Researcher: The target is 30S ribosomal protein S3ae from the DPANN group.

Target sequence: MAAKRKTTKMQKKKRWFNVVAPQEFKSVSLGETPALEPDNLKGRTFKLNLMTITKDMKKQSFSVKFRTTEVKGNDVHTELIRYEMGNVHVKRVVKKGKDKVDDSFVVQTKDGVKVRLKPLLITRNKVQNSVKTTLRKSVRELLQEQFKQKDYSQVVTALIRYELQSKIKSEMKKVYPLAFVEFRVFEKL

Starting minibinder: QRKLYLYIYYYDDGDDDDDDDNVFRYPVSDLDFLTSERALRRFVRLLQKQYNDDDDYRVEVFLKEEQ

The two are predicted to dock like this:
Amino acid sequence: MAAKRKTTKMQKKKRWFNVVAPQEFKSVSLGETPALEPDNLKGRTFKLNLMTITKDMKKQSFSVKFRTTEVKGNDVHTELIRYEMGNVHVKRVVKKGKDKVDDSFVVQTKDGVKVRLKPLLITRNKVQNSVKTTLRKSVRELLQEQFKQKDYSQVVTALIRYELQSKIKSEMKKVYPLAFVEFRVFEKL
Amino acid sequence: QRKLYLYIYYYDDGDDDDDDDNVFRYPVSDLDFLTSERALRRFVRLLQKQYNDDDDYRVEVFLKEEQ
């Protein structure tokens, strides 16, 4: 749709700003976004495929959403606000002879940030419902404890480095061995 | 010299026609893990499909050469 406007004397040209990933992603350049002025960048969000950031083809089924935190010169700094797994990939990891166990809950970091988590667990074999219930409870308690000890930035680092997922997999051995652990959703509230 | 970019256009498709739409781009040269033009086109289709499932807004993904 063509823009509706009054006659004006002159329009300023948009400038391309460099969008910088959070430090948890090693502050790599994500790309560019245009704006007339730095103030126009406040609150913008960018949904990107994780593979473009990590250059790891195994991450193509994951997306991340970043939000602008501050503008320093020509650089737009961001924070992670959402990490999610695509539904197609969820279907591919649930194999015959295994059970999917998922949950949805909110936890709070040491610095007071609320995060919605939807962990996805795949058991090594079929399990009874009582085992699924125990797994859900144990994972929820583990993540509540892990988040109490960490600021949001530390939690994001643990997520991106697969440390949270590995911790879940390791600790849940005492309940039932898991073949696969990930987050369908990790979202800052 | 002309560069090929991958554009992501995040529509906020309300009644406000004068809004600056949120646009993001990165040069295709940064996507060196895609080893052929066919792989690049498949990736663009993948992104579009992933974004079509977003309930909050519409997203368009496309390639564009810039000067």

Modeller: Every structure and outcome here is computed, so any effect on binding is at best a plausible prediction and has not been measured.

Researcher: What does R25N do? In the binder's second strand, R25 lies against target W16 and holds target E32 through a salt bridge and a hydrogen bond between backbones.

Modeller: It scores far below the starting design, which stays the incumbent. No reliable bound arrangement emerges. Asparagine is short and neutral, so it probably cannot replace either the charge pairing or the packing against tryptophan.

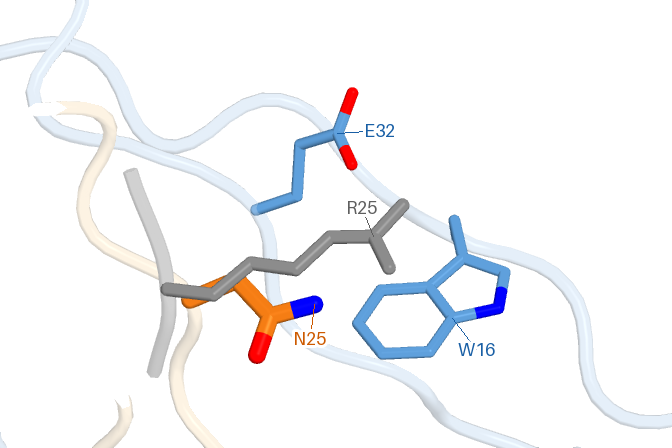
R25N, with the old side chain in gray, the new one in orange, and target W16 and E32 in blue. These views use one predicted model apiece and draw its polar contacts as dashes; only those that persist from model to model count as bonds in the text.

Researcher: And F24V? This neighbouring phenylalanine nestles among target V19, L30, G31, F46 and L48.

Modeller: The variant scores below the incumbent and is dropped. Valine keeps only target G31 and F46. It seems too short to fill this hydrophobic patch, even with binder Y26 picking up target L30 and G31.

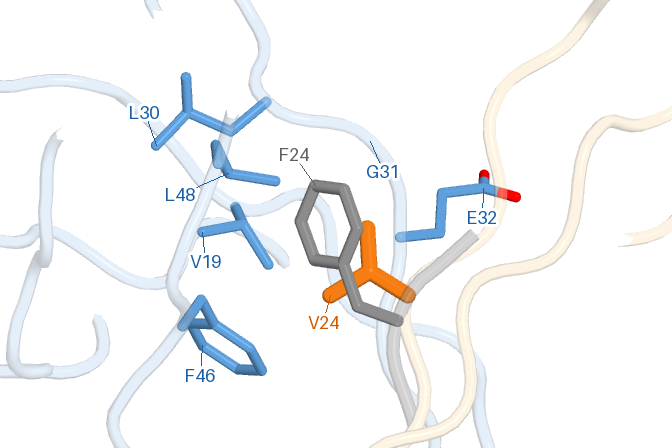
F24V among target V19, L30, G31, E32, F46 and L48.

Researcher: In the binder's helix, L47 rests on target N49. How does L47F fare?

Modeller: Below the incumbent, so leucine stays. The ring touches target N49 and T52, but binder F43 loses its contact with N49. The extra bulk may disturb how the helix sits.

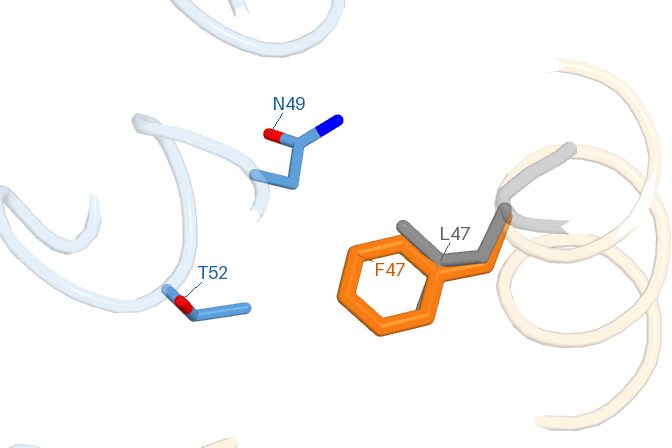
L47F beside target N49 and T52.

Researcher: What about V23N? Binder V23, in the second strand, lies against target P34, and its backbone hydrogen-bonds to target T33.

Modeller: That scores below the incumbent and is set aside. Asparagine keeps both interactions, so the contacts don't explain the drop. One possibility is that valine, with its branched side chain, better supports a strand.

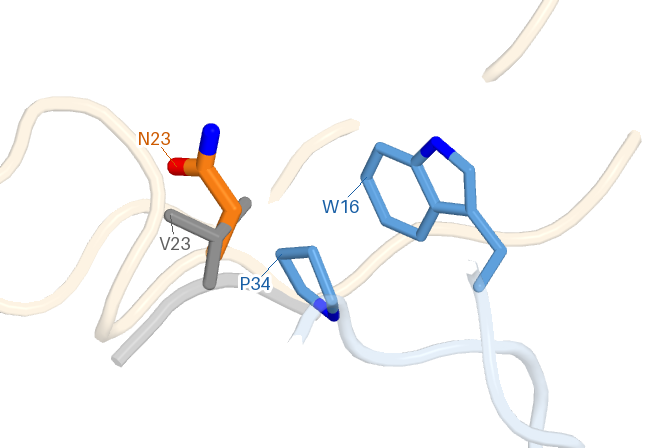
V23N with target W16 and P34.

Researcher: D32K reverses the charge of a binder loop residue that forms a salt bridge with target K55. What follows?

Modeller: It scores about level with the incumbent, which stays. The lysine finds no lasting partner on the target, suggesting that the original salt bridge contributes little.

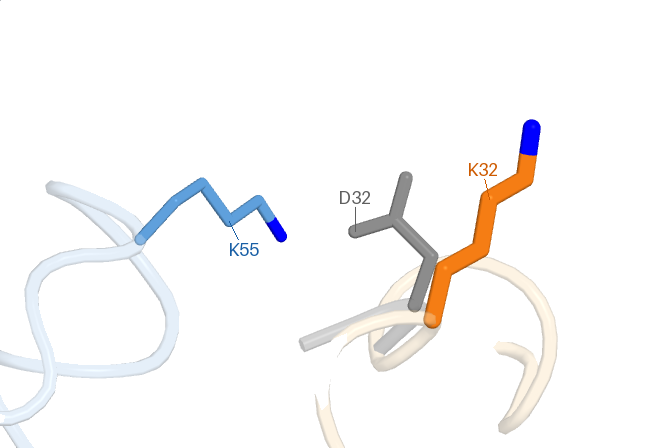
D32K near target K55.

Researcher: Take D18Q with D20W, both in a binder loop. D18 has no persistent target contact, and D20 only grazes target K14.

Modeller: The pair scores much the same as the incumbent and is not kept. Glutamine remains unengaged, and tryptophan merely brushes target K14. A large hydrophobic side chain probably offers little without a surface to settle on.

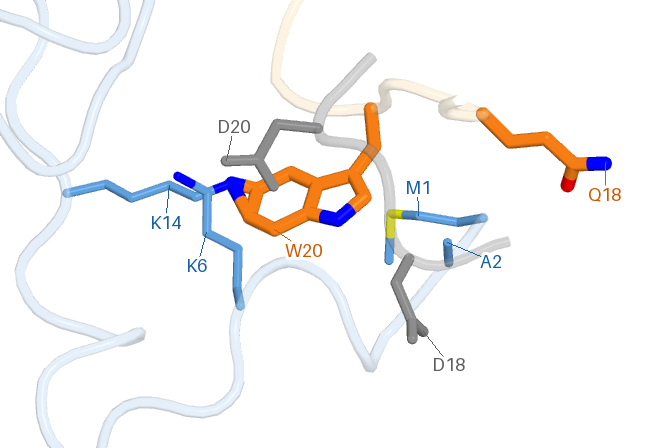
D18Q and D20W, with the old binder laid onto the new pose, near target M1, A2, K6 and K14.

Researcher: What if R25V and L47F come together? Binder R25 engages target W16 and E32, while binder L47 meets target N49.

Modeller: The variant scores far below the incumbent, and both changes are discarded. The binder cannot be placed with confidence. L47F alone has a milder effect, so losing the arginine is the likely main cause, as R25N also suggests.

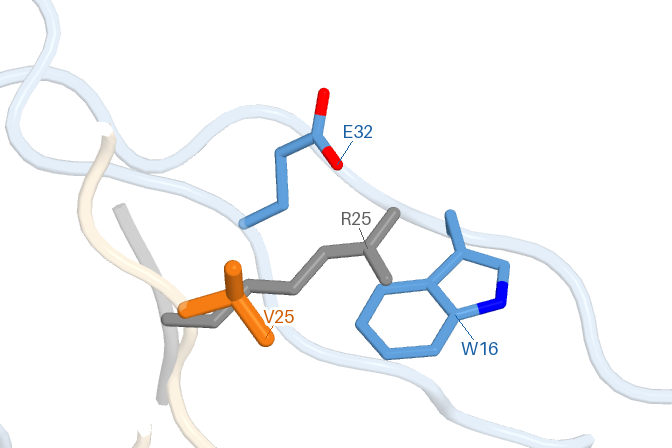
R25V with target W16 and E32.

Researcher: On the binder's helix, Q50 hydrogen-bonds to target N49 and the backbone of target Q60. What does Q50Y give?

Modeller: It scores below the incumbent and is left behind. Tyrosine leans on target S63 and hydrogen-bonds to it, and the binder shifts. Binder D21 gains salt bridges to target K14 and R44, but binder F33 loses target M51 and T52, and binder F43 loses target N49. Accommodating the ring may cost more packing than the new polar contacts repay.

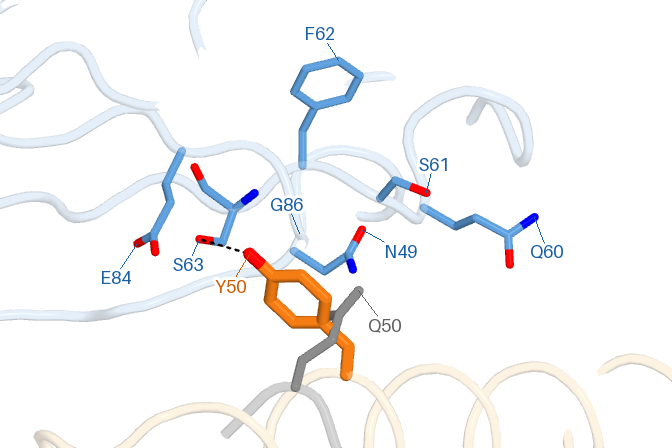
Q50Y with nearby target residues including N49, Q60 and S63.

Researcher: How about F24L plus F33L? Binder F24 fills the hydrophobic patch around target F46, and binder F33, in a loop, touches target M51, T52 and K55.

Modeller: They score on a par with the incumbent, which is retained. Binder L24 reaches the whole patch and also target E32, so leucine appears long enough. Binder L33 keeps target K55 and trades M51 and T52 for M57. Neither ring looks essential, though the two effects could offset each other.

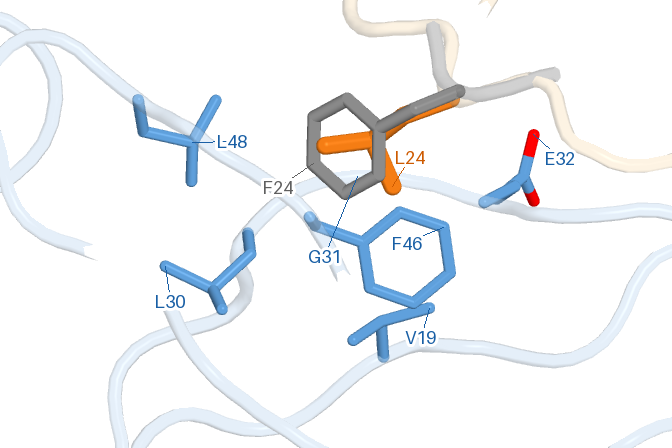
F24L among target V19, L30, G31, E32, F46 and L48.

Researcher: And F24I alone, replacing the ring in that same patch?

Modeller: Its score is roughly unchanged from the incumbent's, so phenylalanine stays. Isoleucine misses target L48 but holds V19, L30, G31 and F46. Reaching target V19 and L30 may be what separates leucine and isoleucine from valine.

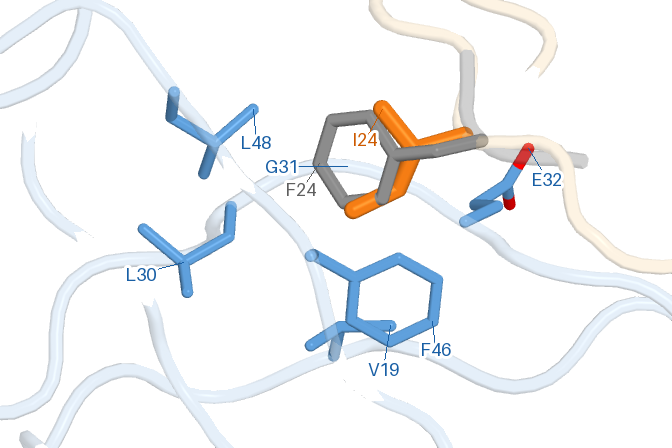
F24I among target V19, L30, G31, E32, F46 and L48.

Researcher: Y5, in the binder's first strand, only skims target E32. What happens with Y5N?

Modeller: The variant scores about even with the incumbent and is not adopted. Asparagine makes no consistent target contact. Binder Y7 also loses target W16, and binder Y26 loses target T52, so these contacts seem dispensable here.

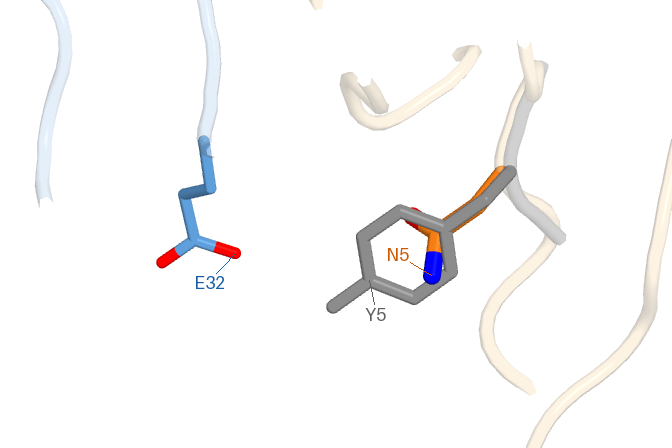
Y5N near target E32.

Researcher: Consider I8W with N22E. In the binder's first strand, I8 lightly touches target K47 and L48. In the second, N22 rests on target R44 and hydrogen-bonds to the backbone of target T45.

Modeller: This scores far below the incumbent, and neither change is kept. There is no trustworthy complex from which to read contacts. Tryptophan might crowd the interface or the binder's fold, and glutamate's side chain cannot donate a hydrogen bond as asparagine's can. Either or both could be responsible.

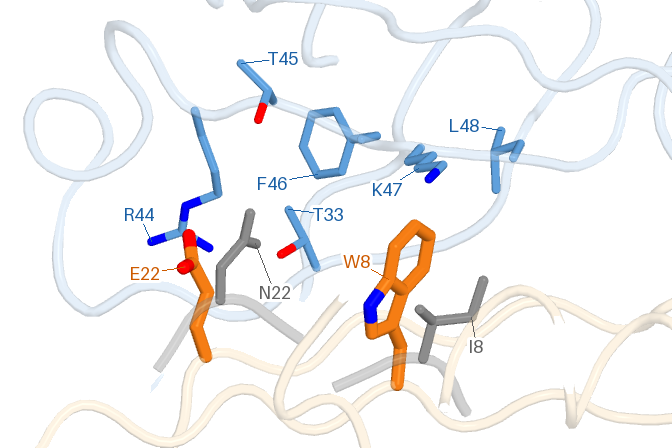
I8W and N22E with target T33, R44, T45, F46, K47 and L48.

Researcher: What of D53E? D53 sits on the binder's helix with no regular target contact.

Modeller: It scores above the incumbent and takes its place. Glutamate just reaches target V88, while binder Y26 gains packing on target L30 and a hydrogen bond to target T52. So faint a contact hardly explains the gain. Glutamate's greater preference for helices may help.

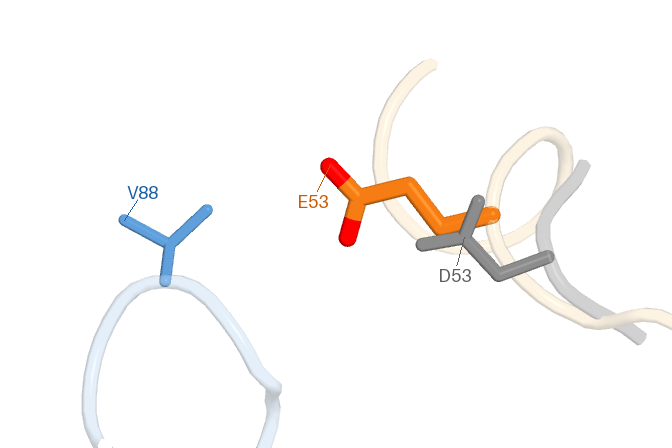
D53E beside target V88.

Researcher: With E53 in place, what do D30F and F43V do? Binder D30, in a loop, grazes target K55, and F43 on the helix covers target N49, M51 and T52.

Modeller: Together they score below the incumbent and are dropped. Binder F30 meets target S29, while V43 touches target M51 and M57. The binder shifts, and its N22 loses both target R44 and T45. A smaller helix side chain or the new loop ring could drive that movement; this variant cannot separate them.

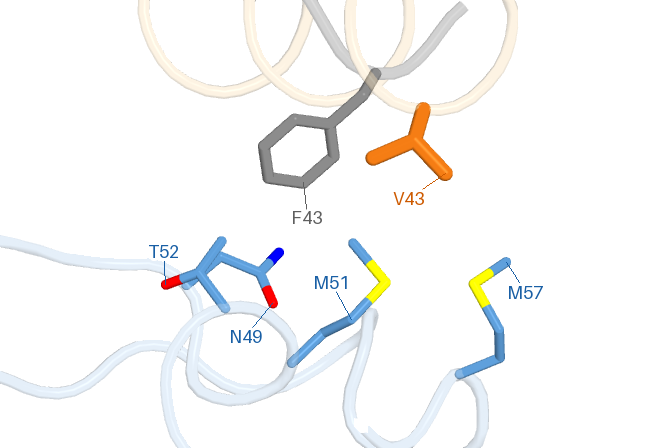
F43V with target N49, M51, T52 and M57.

Researcher: And Y26T with Q50L? Binder Y26, in the second strand, now touches target L30 and T52 and hydrogen-bonds to T52. Binder Q50 still bonds to target N49 and the Q60 backbone.

Modeller: The pair scores above the incumbent, and both changes carry forward. Threonine hydrogen-bonds to the backbone of target L30, while leucine only brushes target N49, M51 and Q60. Binder L46 and L47 gain target M51, and binder F43 gains target M57, although binder F33 loses M51 and T52. The helix may sit better against the methionines, but neither change can take the credit alone.

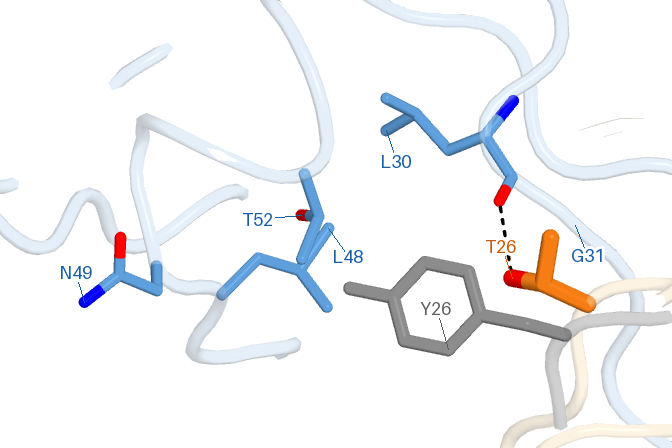
Y26T with target L30, G31, L48, N49 and T52.

Researcher: How does F24L with L47N compare? Binder F24 occupies its hydrophobic patch, and binder L47 now lies against target N49, M51 and T52.

Modeller: It scores below the incumbent, which stands. Binder L24 again covers the patch. Binder N47 touches target N49 and hydrogen-bonds to it, but gives up M51 and T52. Since F24L is tolerated alongside F33L, lost hydrophobic packing at position 47 is the likelier cause.

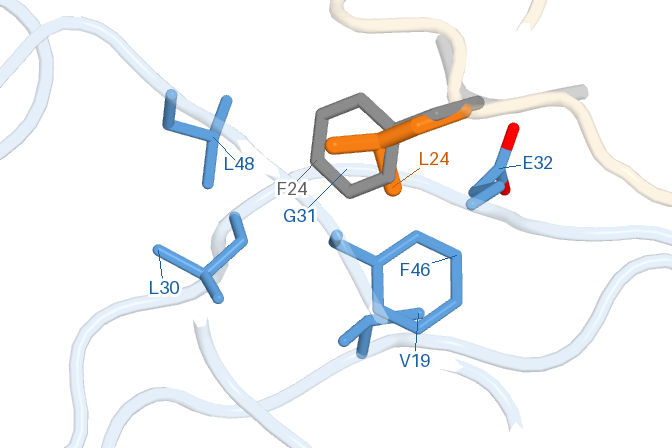
F24L with target V19, L30, G31, E32, F46 and L48.

Researcher: Which design is best overall?

Modeller: The one carrying Y26T, Q50L and D53E. It scores far above the start, and its interface is predicted with confidence.

Final sequence: QRKLYLYIYYYDDGDDDDDDDNVFRTPVSDLDFLTSERALRRFVRLLQKLYNEDDDYRVEVFLKEEQ

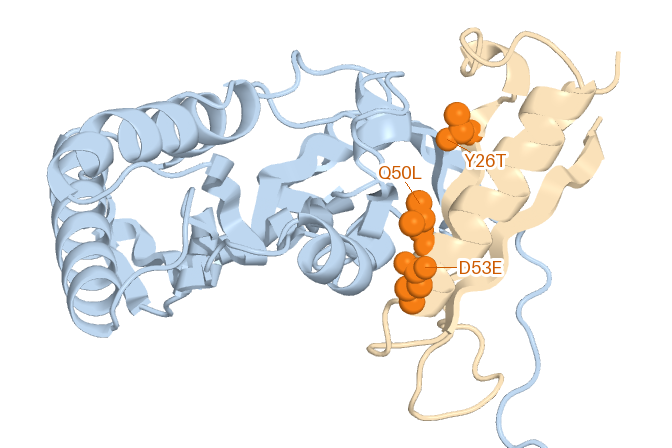
The whole final complex, with the target in pale blue, the binder in pale orange, and the side chains changed by Y26T, Q50L and D53E as orange spheres.

Researcher: What does this target want from a binder?

Modeller: The predictions favor a strand running along target L30 to P34, together with a helix covering target M51, T52 and M57. On the binder's strand, they favor arginine at 25 for target W16 and E32, valine over asparagine at 23, and phenylalanine, isoleucine or probably leucine at 24. Binder N22, Y10 and Y51 add hydrogen bonds to the target backbone at T45 and K47, though their individual worth is untested.

On the binder's helix, the favored design has phenylalanine at 43, leucines at 46 and 47, and glutamate at 53. Leucine at 50 is favored in company with threonine at 26. Binder positions 5, 18, 20 and 32 appear permissive.

For predicted binding, avoid replacing binder R25, shrinking 24 to valine, putting phenylalanine or probably asparagine at 47, or placing tyrosine at 50. The predictions also disfavor I8W with N22E, and D30F with F43V.